The target is a Hedgehog/Intein (Hint) domain-containing protein from Aliidongia, and the sequence shown may be just one domain of it. The site is formed by strands around P74, I104 and their neighbours in the sequence given below, together with adjoining helical turns and loops.

Target sequence: MVVLATVDGNDLTWIAADRSLIVTRHGRIIRFTSGDIDVVTAPGSTDPVADGAVAAGDCMRLLDFPKAQLFSVPAQSTLAATGQARVTLLHGEITTRSFTETGISHPLAWEFENHFYLDAETKRVWQSNQNVTPQLPPIKIRVLRPYSGDIA

The binder is an antibody Fv, starting from these chains: VH: DVQLVESGGGLVQPGGSRKLSCAASGFTFKKGFMHWVRQAPEMGLEWVAYIGRKLKTPYYGDTVKGRFTISRDNPKNTLFLQMTSLRSEDTAMYYCARLPTFDLYGLEIYDYWGQGTSVTVSS VL: NIMLTQSPSSLAVSAGERVTMSCKSTQSLPVLYKRNKFLAWYQQKPGQSPKLLIYWDSKRASGVPDRFTGSGSGTDFTLTINSVQPEDLAVYYCHQFQWFYTFGGGTKLEIK

The two are predicted to dock like this:
């Protein structure tokens, strides 16, 4: 279970009881920290998901692994629309647009396949399955109730 | 012992097609990215293509993109290069290789090369 | 794509001499592991397949003699052979493996 700790524009920081940390931007995981694992999306990335503008096309992310002293690792990927899918929310189901992201990081010999399920109207990412590092299985995110503003 | 053995080279006419094979042994083939690298007579090395392991995603050099197709058969430990629309500049020794990569759990440096198979595109 | 330019294209030296050859990339190689770049050097002796000498710009591969030294920063990389031996007759290629894979044009080393 994670708790929303901070909001900085579109960057949502979630903290688990074990002090693991996930930062999302428009549903893209842009930082993950747990134990010895720390991966961060670096400046200079081109990422339609993080920009809130998911469309078929190319992505280029730069990843830092500070604890491994590994920096600026490119991850190239392509987003493709893959139809519609129903996603279960807290109070029912919603039809979403499905996107599949297939990609590679050449320096890491790492292939990955991510999935995003977007609201057809708002483009909110309701559900995703994201690979953040070759050291972990994909992280599954389900938004049961959207964050709607200031924490007060 | 690691062994990479290329086959399928030979003489081919311009515009023709040819499929190269590379039989691998002595290592876990399905866990490695695999490459084709070529070397024209008295010329340097040119990277041609590589293919991923699980998703088998192919990547190509600019000079061959759209004409060559890399593929692999993991149960048979075999790498392939299907060449089409061949040109005289494709004349080269073609090497199958496994090249260096970084592993976040530790480092495995790969330097596996075959002996090569020669392709001659004669006008 | 990242292009690599090697110089000189060829050189000849006497055994025991020090040799330095250059590799320049058209773009920065920003990927770093413990401050080292994803650049390698290969040796290809006549009639043989290439053999890895140096990786991460300066780390010697297993079995490579201490006389081979790699260095560099930014876009400029150097391979040095401190005391050339007759068996070092080869063409030397630089290679980047950060973004796709490219090879330099090679430097041919001959022993007088």
């Amino acid at each position: 279970m994670v708790v929303l700790a901070t909001v900085d524009g579109n960057d949502l920081t979630w903290i688990a009881a074990d002090r693991s940390l996930i930062v999302t931007r428009h549903g893209r995981i842009i930082r993950f920290t747990s134990g010895d694992i720390d991966v961060v999306t670096a400046p200079g990335s081109t990422d339609p998901v993080a920009d809130g503008a998911v469309a078929a096309g190319d992505c280029m992310r730069l990843l830092d692994f500070p604890k491994a002293q590994l920096f600026s690792v490119p991850a190239q990927s392509t987003l493709a629309a893959t139809g519609q899918a129903r996603v279960t929310l807290l109070h029912g189901e919603i039809t979403t647009r499905s996107f599949t992201e297939t990609g590679i990081s050449h320096p890491l010999a790492w292939e990955f396949e991510n999935h995003f399920y977007l609201d057809a109207e708002t483009k909110r990412v309701w559900q995703s399955n994201q690979n953040v590092t070759p050291q972990l299985p994909p992280i599954k995110i389900r938004v049961l109730r959207p964050y709607s503003g200031d924490i007060a | 012992d690691v062994q990479l053995v290329e086959s399928g080279g030979g003489l081919v006419q311009p515009g023709g097609s040819r499929k190269l094979s590379c039989a691998a042994s002595g290592f876990t083939f399905k866990k490695g990215f695999m490459h084709w690298v070529r070397q024209a007579p008295e010329m340097g090395l040119e990277w041609v293509a590589y293919i991923g392991r699980k998703l088998k995603t192919p990547y190509y050099g600019d000079t061959v993109k759209g004409r060559f197709t890399i593929s692999r058969d993991n149960p048979k430990n075999t790498l392939f290069l299907q060449m089409t629309s061949l040109r005289s500049e494709d004349t080269a020794m073609y090497y199958c290789a496994r090249l260096p990569t970084f592993d976040l759990y530790g480092l495995e440096i790969y330097d596996y090369w075959g002996q090569g198979t020669s392709v001659t595109v004669s006008s | 794509n990242i292009m690599l330019t090697q110089s000189p294209s060829s050189l000849a030296v006497s055994a025991g001499e020090r040799v330095t050859m250059s590799c320049k990339s058209t773009q920065s190689l920003p990927v770093l592991y413990k401050r080292n770049k994803f650049l390698a050097w290969y040796q290809q002796k006549p009639g043989q397949s290439p053999k890895l000498l140096i990786y991460w710009d300066s780390k010697r591969a297993s079995g490579v003699p201490d006389r081979f030294t790699g260095s560099g920063s930014g876009t400029d990389f150097t391979l040095t052979i401190n005391s050339v031996q007759p068996e070092d007759l080869a063409v030397y290629y630089c290679h980047q493996f950060q973004w796709f894979y490219t090879f330099g044009g090679g430097t041919k080393l001959e022993i007088k």

Heavy-chain residues carry the prefix H:, light-chain residues L:, and target residues none. Numbering runs sequentially along each chain and follows no antibody scheme. All structures and binding outcomes here are predictions, with no laboratory measurement behind them.

At the start, CDR-H2 lies against I104, H106 and E111, while CDR-H3 reaches L70, L108 and Q135. CDR-L1 follows the Q69 to V73 stretch, and CDR-L3 meets P74 and H106. Each mutant is made from the best design so far, called the working design, and compared with it.

What happens with F to T at position L:100, in CDR-L3? Predicted affinity falls sharply. The phenyl ring rests against H106, whereas threonine makes no lasting contact. L:Y101 now meets H106, but apparently cannot make up for the missing ring. The starting design stays.

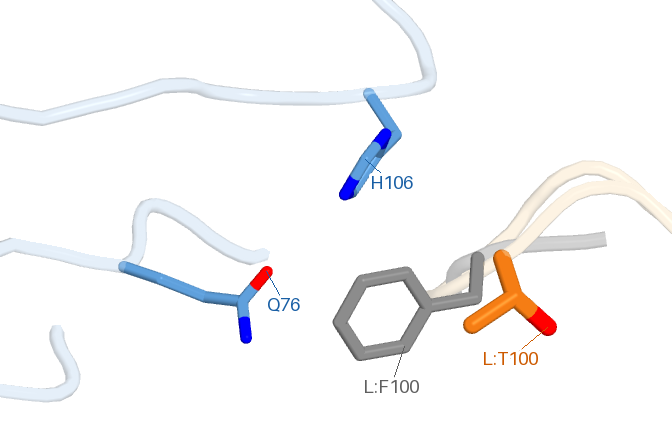
F to T at L:100 near Q76 and H106, with the old side chain gray, the new one orange and target residues blue. Throughout, dashed lines are the polar contacts of just the one model drawn; the text goes by what most predictions agree on, which may be fewer bonds.

How does F to W at position H:102, in CDR-H3, fare? It brings a large predicted loss and is dropped. Phenylalanine lies against L70 and L108, and its backbone hydrogen-bonds to that of P107. The mutant cannot be placed reliably on the target, so crowding by the larger indole is only a guess.

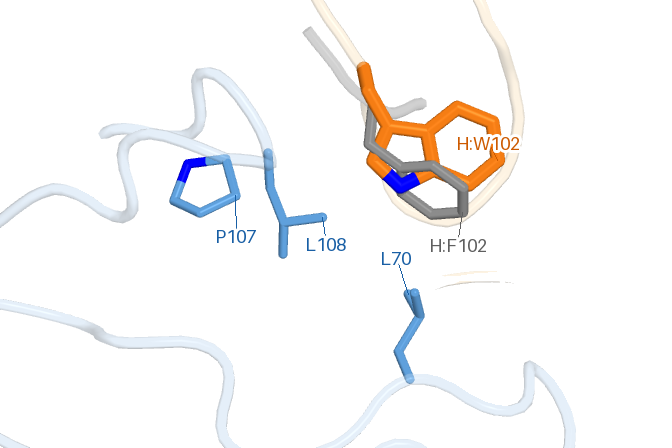
F to W at H:102, with L70, P107 and L108.

And F to M at position H:102? This mutant scores below the working design, which stays. Methionine only grazes L70 and the P107 to A109 stretch, and H:Y105 loses its hydrogen bond to the Q135 backbone. Since tryptophan and methionine are both hydrophobic, the position seems to depend on phenylalanine's particular size and shape.

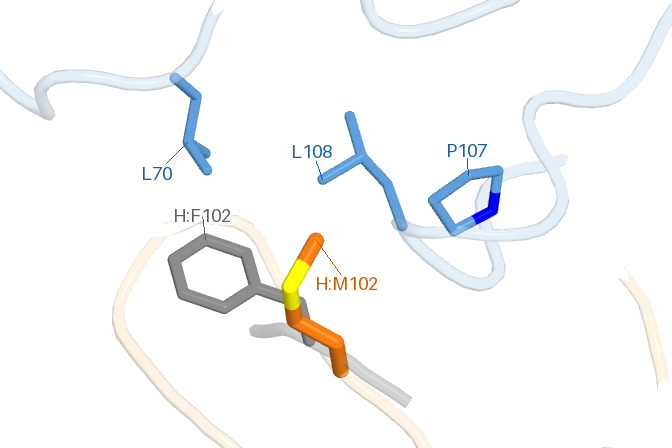
F to M at H:102, beside L70, P107 and L108.

What follows from L to P at position H:104, with Q to A at position L:98? Predicted affinity drops steeply, and neither is kept. The CDR-H3 leucine nestles among F65, L108, P134 and Q135, while the CDR-L3 glutamine just skims P74, H106 and P107. Proline could remove that packing and bend the loop, but the mutant's placement is uncertain and the substitutions cannot be separated.

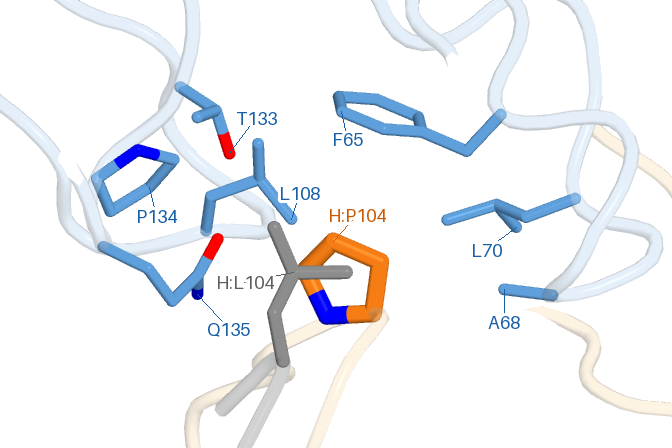
L to P at H:104, with surrounding residues including F65, L108, P134 and Q135.

What about T to I at position H:57, with L to I at position L:32? Predicted affinity rises, and both enter the working design. In CDR-H2, isoleucine gives up threonine's side-chain hydrogen bond to E111, keeps the backbone one and adds contact with T102. In CDR-L1, the backbone bond to F71 persists. The added nonpolar contact may help, though either substitution could be responsible.

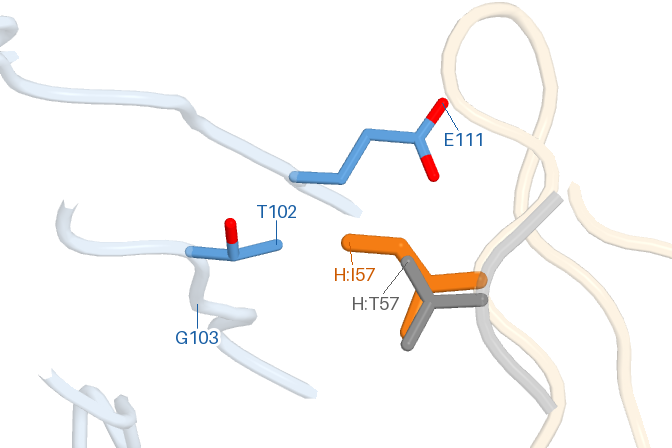
T to I at H:57, near T102, G103 and E111.

Where does I to V at position H:57, with Q to Y at position L:98, lead? To a predicted loss, so both are discarded. The shorter valine loses T102 and the backbone bond to E111. Tyrosine settles against P74, which glutamine only brushed, but the hydrogen bonds from L:I32 to F71 and H:Y105 to Q135 disappear. The new packing seems not to repay these losses.

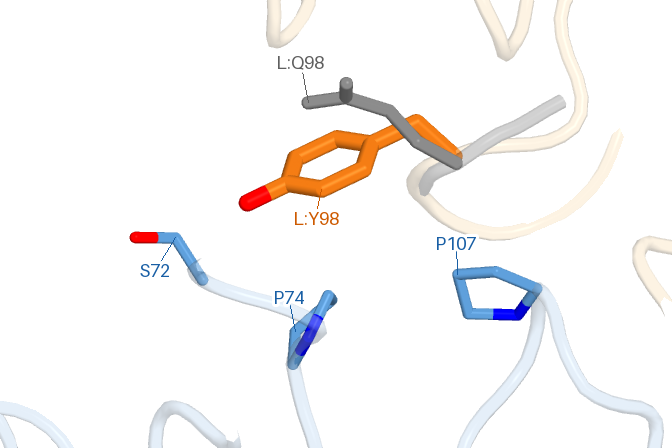
Q to Y at L:98, with S72, P74 and P107.

What is the effect of R to Y at position H:53, with V to Q at position L:31? Predicted affinity is essentially unchanged, and neither is adopted. Tyrosine keeps the backbone bond to E111 but loses arginine's bond to the A109 backbone. Glutamine gives up valine's contacts with V73 and P74. CDR-L1 loses its backbone pairing with F71 and Q69, while L:Y33 reaches S72 and L:K37 bonds to Q69, so gains may offset losses.

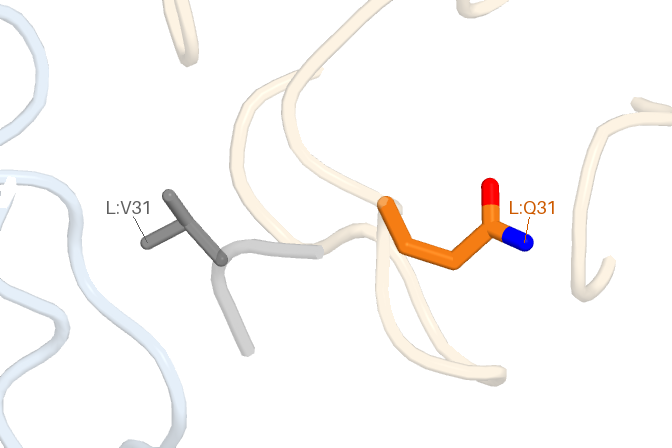
V to Q at L:31, with the old binder laid onto the new pose and no target residue near enough to draw.

How does G to S at position H:52, with L to N at position H:107, compare? It scores above the working design and replaces it. Glycine hardly reaches E111, but serine sits against it and adds a hydrogen bond, a natural pairing of hydroxyl and carboxylate. H:L55 gains E113, although H:K56 and H:I57 lose their backbone bonds to E111. H:107, in CDR-H3, has no stable target contact in either form, making serine the likelier, but unproven, contributor.

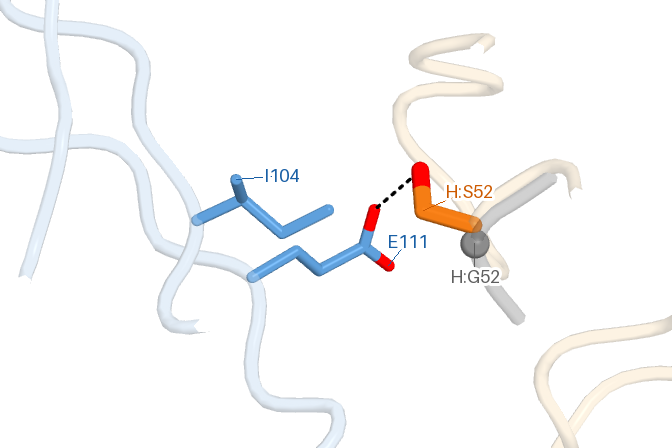
G to S at H:52, beside I104 and E111.

What comes of F to A at position H:33, with T to R at position H:101? The mutant scores far below the working design and is set aside. The CDR-H1 phenylalanine covers I104, A109 and W110, and alanine holds none of them. Arginine in CDR-H3 still touches A109, as threonine does, while H:L55 slips off F112 and E113. The lost ring is a plausible cause, though the added bulk and charge may also matter.

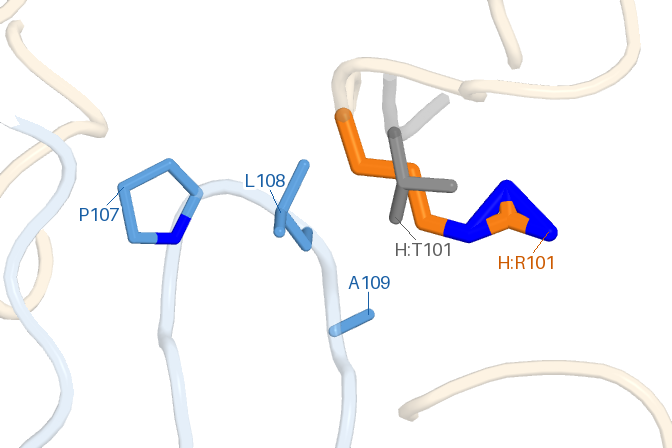
T to R at H:101, with P107, L108 and A109.

What of F to N at position H:33, with I to V at position L:32? Predicted affinity falls, and the working design stands. Asparagine retains only A109, and H:L55 again leaves F112 and E113. Valine restores a backbone bond to F71, which isoleucine was by now only grazing. Both replacements of H:F33 accompany losses, suggesting that this nonpolar patch prefers a large ring, though neither is tested alone.

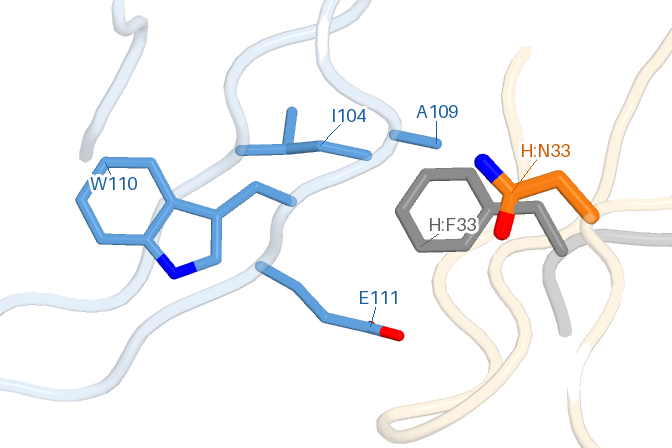
F to N at H:33, near I104, A109, W110 and E111.

How does L to V at position H:55 turn out? It gives a predicted loss and is not retained. Leucine lies along E111, F112 and E113 and bonds to E111 through its backbone, whereas valine keeps no persistent contact. Being shorter and branched closer to the backbone, it probably lacks the reach and may reshape this CDR-H2 turn.

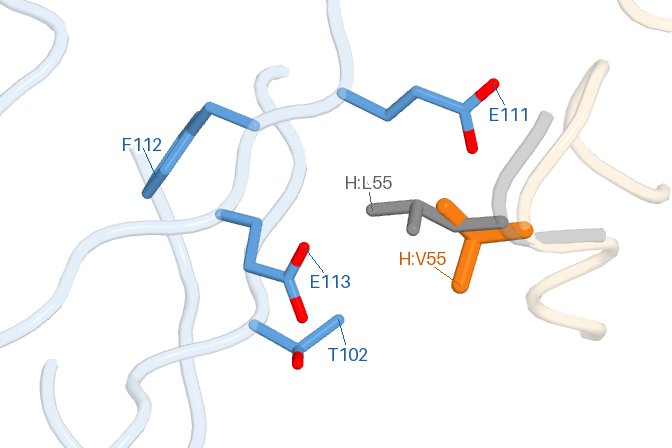
L to V at H:55, with T102, E111, F112 and E113.

What does Y to T at position L:33, in CDR-L1, do? It yields a predicted gain and joins the working design. Tyrosine leans on L70, whereas threonine hydrogen-bonds to the Q69 backbone. L:V31 gains P107 and L:I32 closes on F71, though H:I57 leaves T102. A small polar side chain may let the loop sit more snugly.

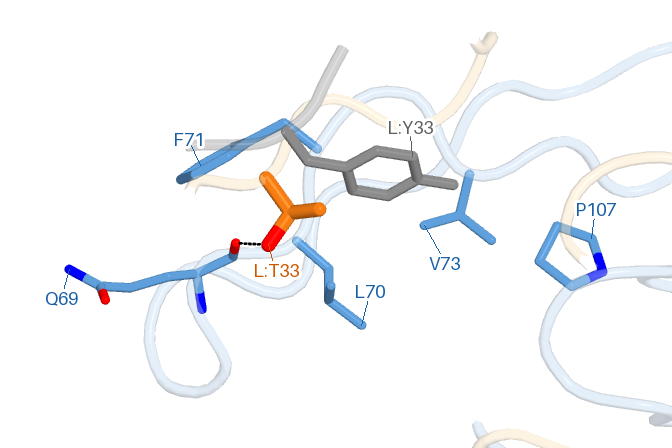
Y to T at L:33, with Q69, L70, F71, V73 and P107.

What results from K to L at position H:56, with I to V at position H:57? Predicted affinity falls a long way, and both are rejected. Lysine and leucine alike only skim E111. Isoleucine now rests on G103 and I104, which valine fails to hold, and H:S52 and H:L55 lose some packing. Valine again looks too short, though removing a positive charge near an acidic strand could contribute.

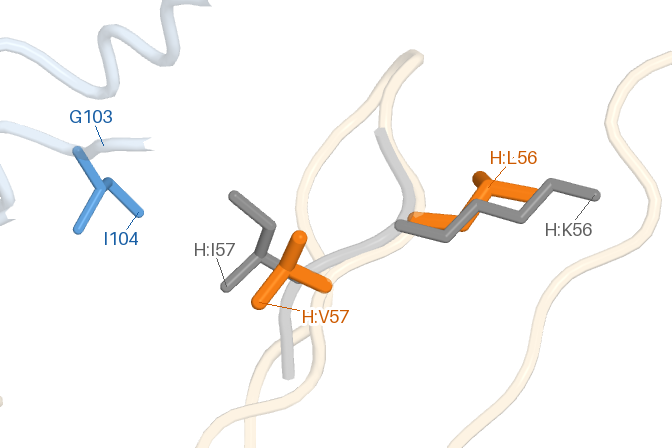
I to V at H:57 and K to L at H:56, with G103 and I104.

And K to L at position H:54, with Y to N at position H:59? The mutant scores about level with the working design, which is kept. The bond from H:54 to E111 uses the backbone and survives. Asparagine loses tyrosine's contacts with I104 and H106, but H:Y50 moves onto I104, perhaps compensating.

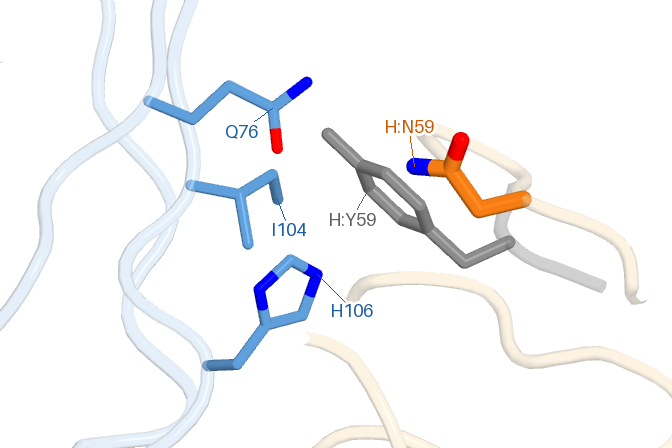
Y to N at H:59, near Q76, I104 and H106.

What happens with S to T at position H:52? A large predicted loss follows, so serine stays. Threonine still hydrogen-bonds to E111 but no longer fits closely against it, and H:I57 loses I104 as H:Y50 gains it. The extra methyl may crowd the loop, although these modest contact changes do not fully explain so large a fall.

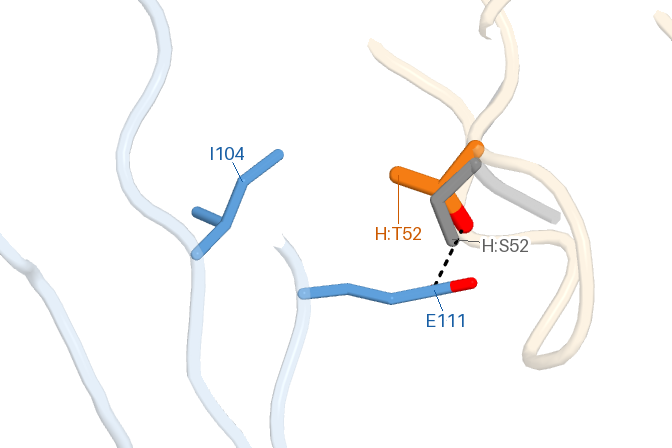
S to T at H:52, beside I104 and E111.

The best design overall carries H:S52, H:I57, H:N107, L:I32 and L:T33. Its predicted affinity is far above that of the start, and its interface is modelled with confidence.

Final sequences: VH: DVQLVESGGGLVQPGGSRKLSCAASGFTFKKGFMHWVRQAPEMGLEWVAYISRKLKIPYYGDTVKGRFTISRDNPKNTLFLQMTSLRSEDTAMYYCARLPTFDLYGNEIYDYWGQGTSVTVSS VL: NIMLTQSPSSLAVSAGERVTMSCKSTQSLPVITKRNKFLAWYQQKPGQSPKLLIYWDSKRASGVPDRFTGSGSGTDFTLTINSVQPEDLAVYYCHQFQWFYTFGGGTKLEIK

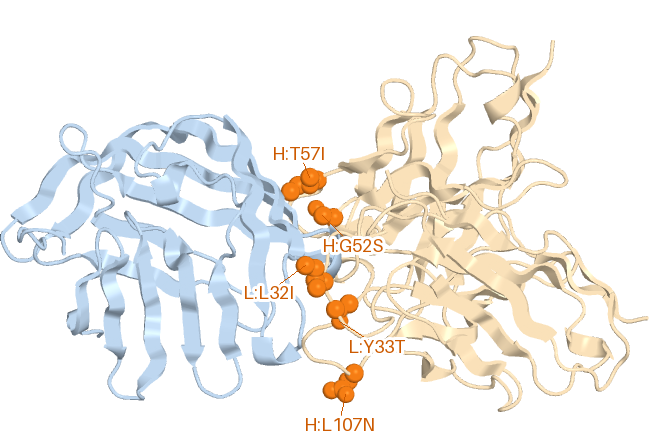
The final complex, with the target pale blue, the binder pale orange and side chains that differ from the start as orange spheres.

The predictions favor a binder that surrounds E111 with CDR-H2 backbone hydrogen bonds and a small hydroxyl from H:S52, with H:R53 adding a salt bridge. Beside these, H:L55 and H:I57 supply nonpolar reach along the strands. Phenylalanine is favored at H:102 against L70 and at L:100 against H106, and probably at H:33 over I104, A109 and W110. H:L104 fills the hydrophobic patch around F65 and L108, while threonine at L:33 suits the Q69 backbone.

The models argue against replacing those phenylalanines, adding a methyl at H:52 or shortening H:55. Less certainly, they disfavor valine at H:57 and proline at H:104. H:53, H:54, H:59 and L:31 appear more tolerant, at least in the pairs tried.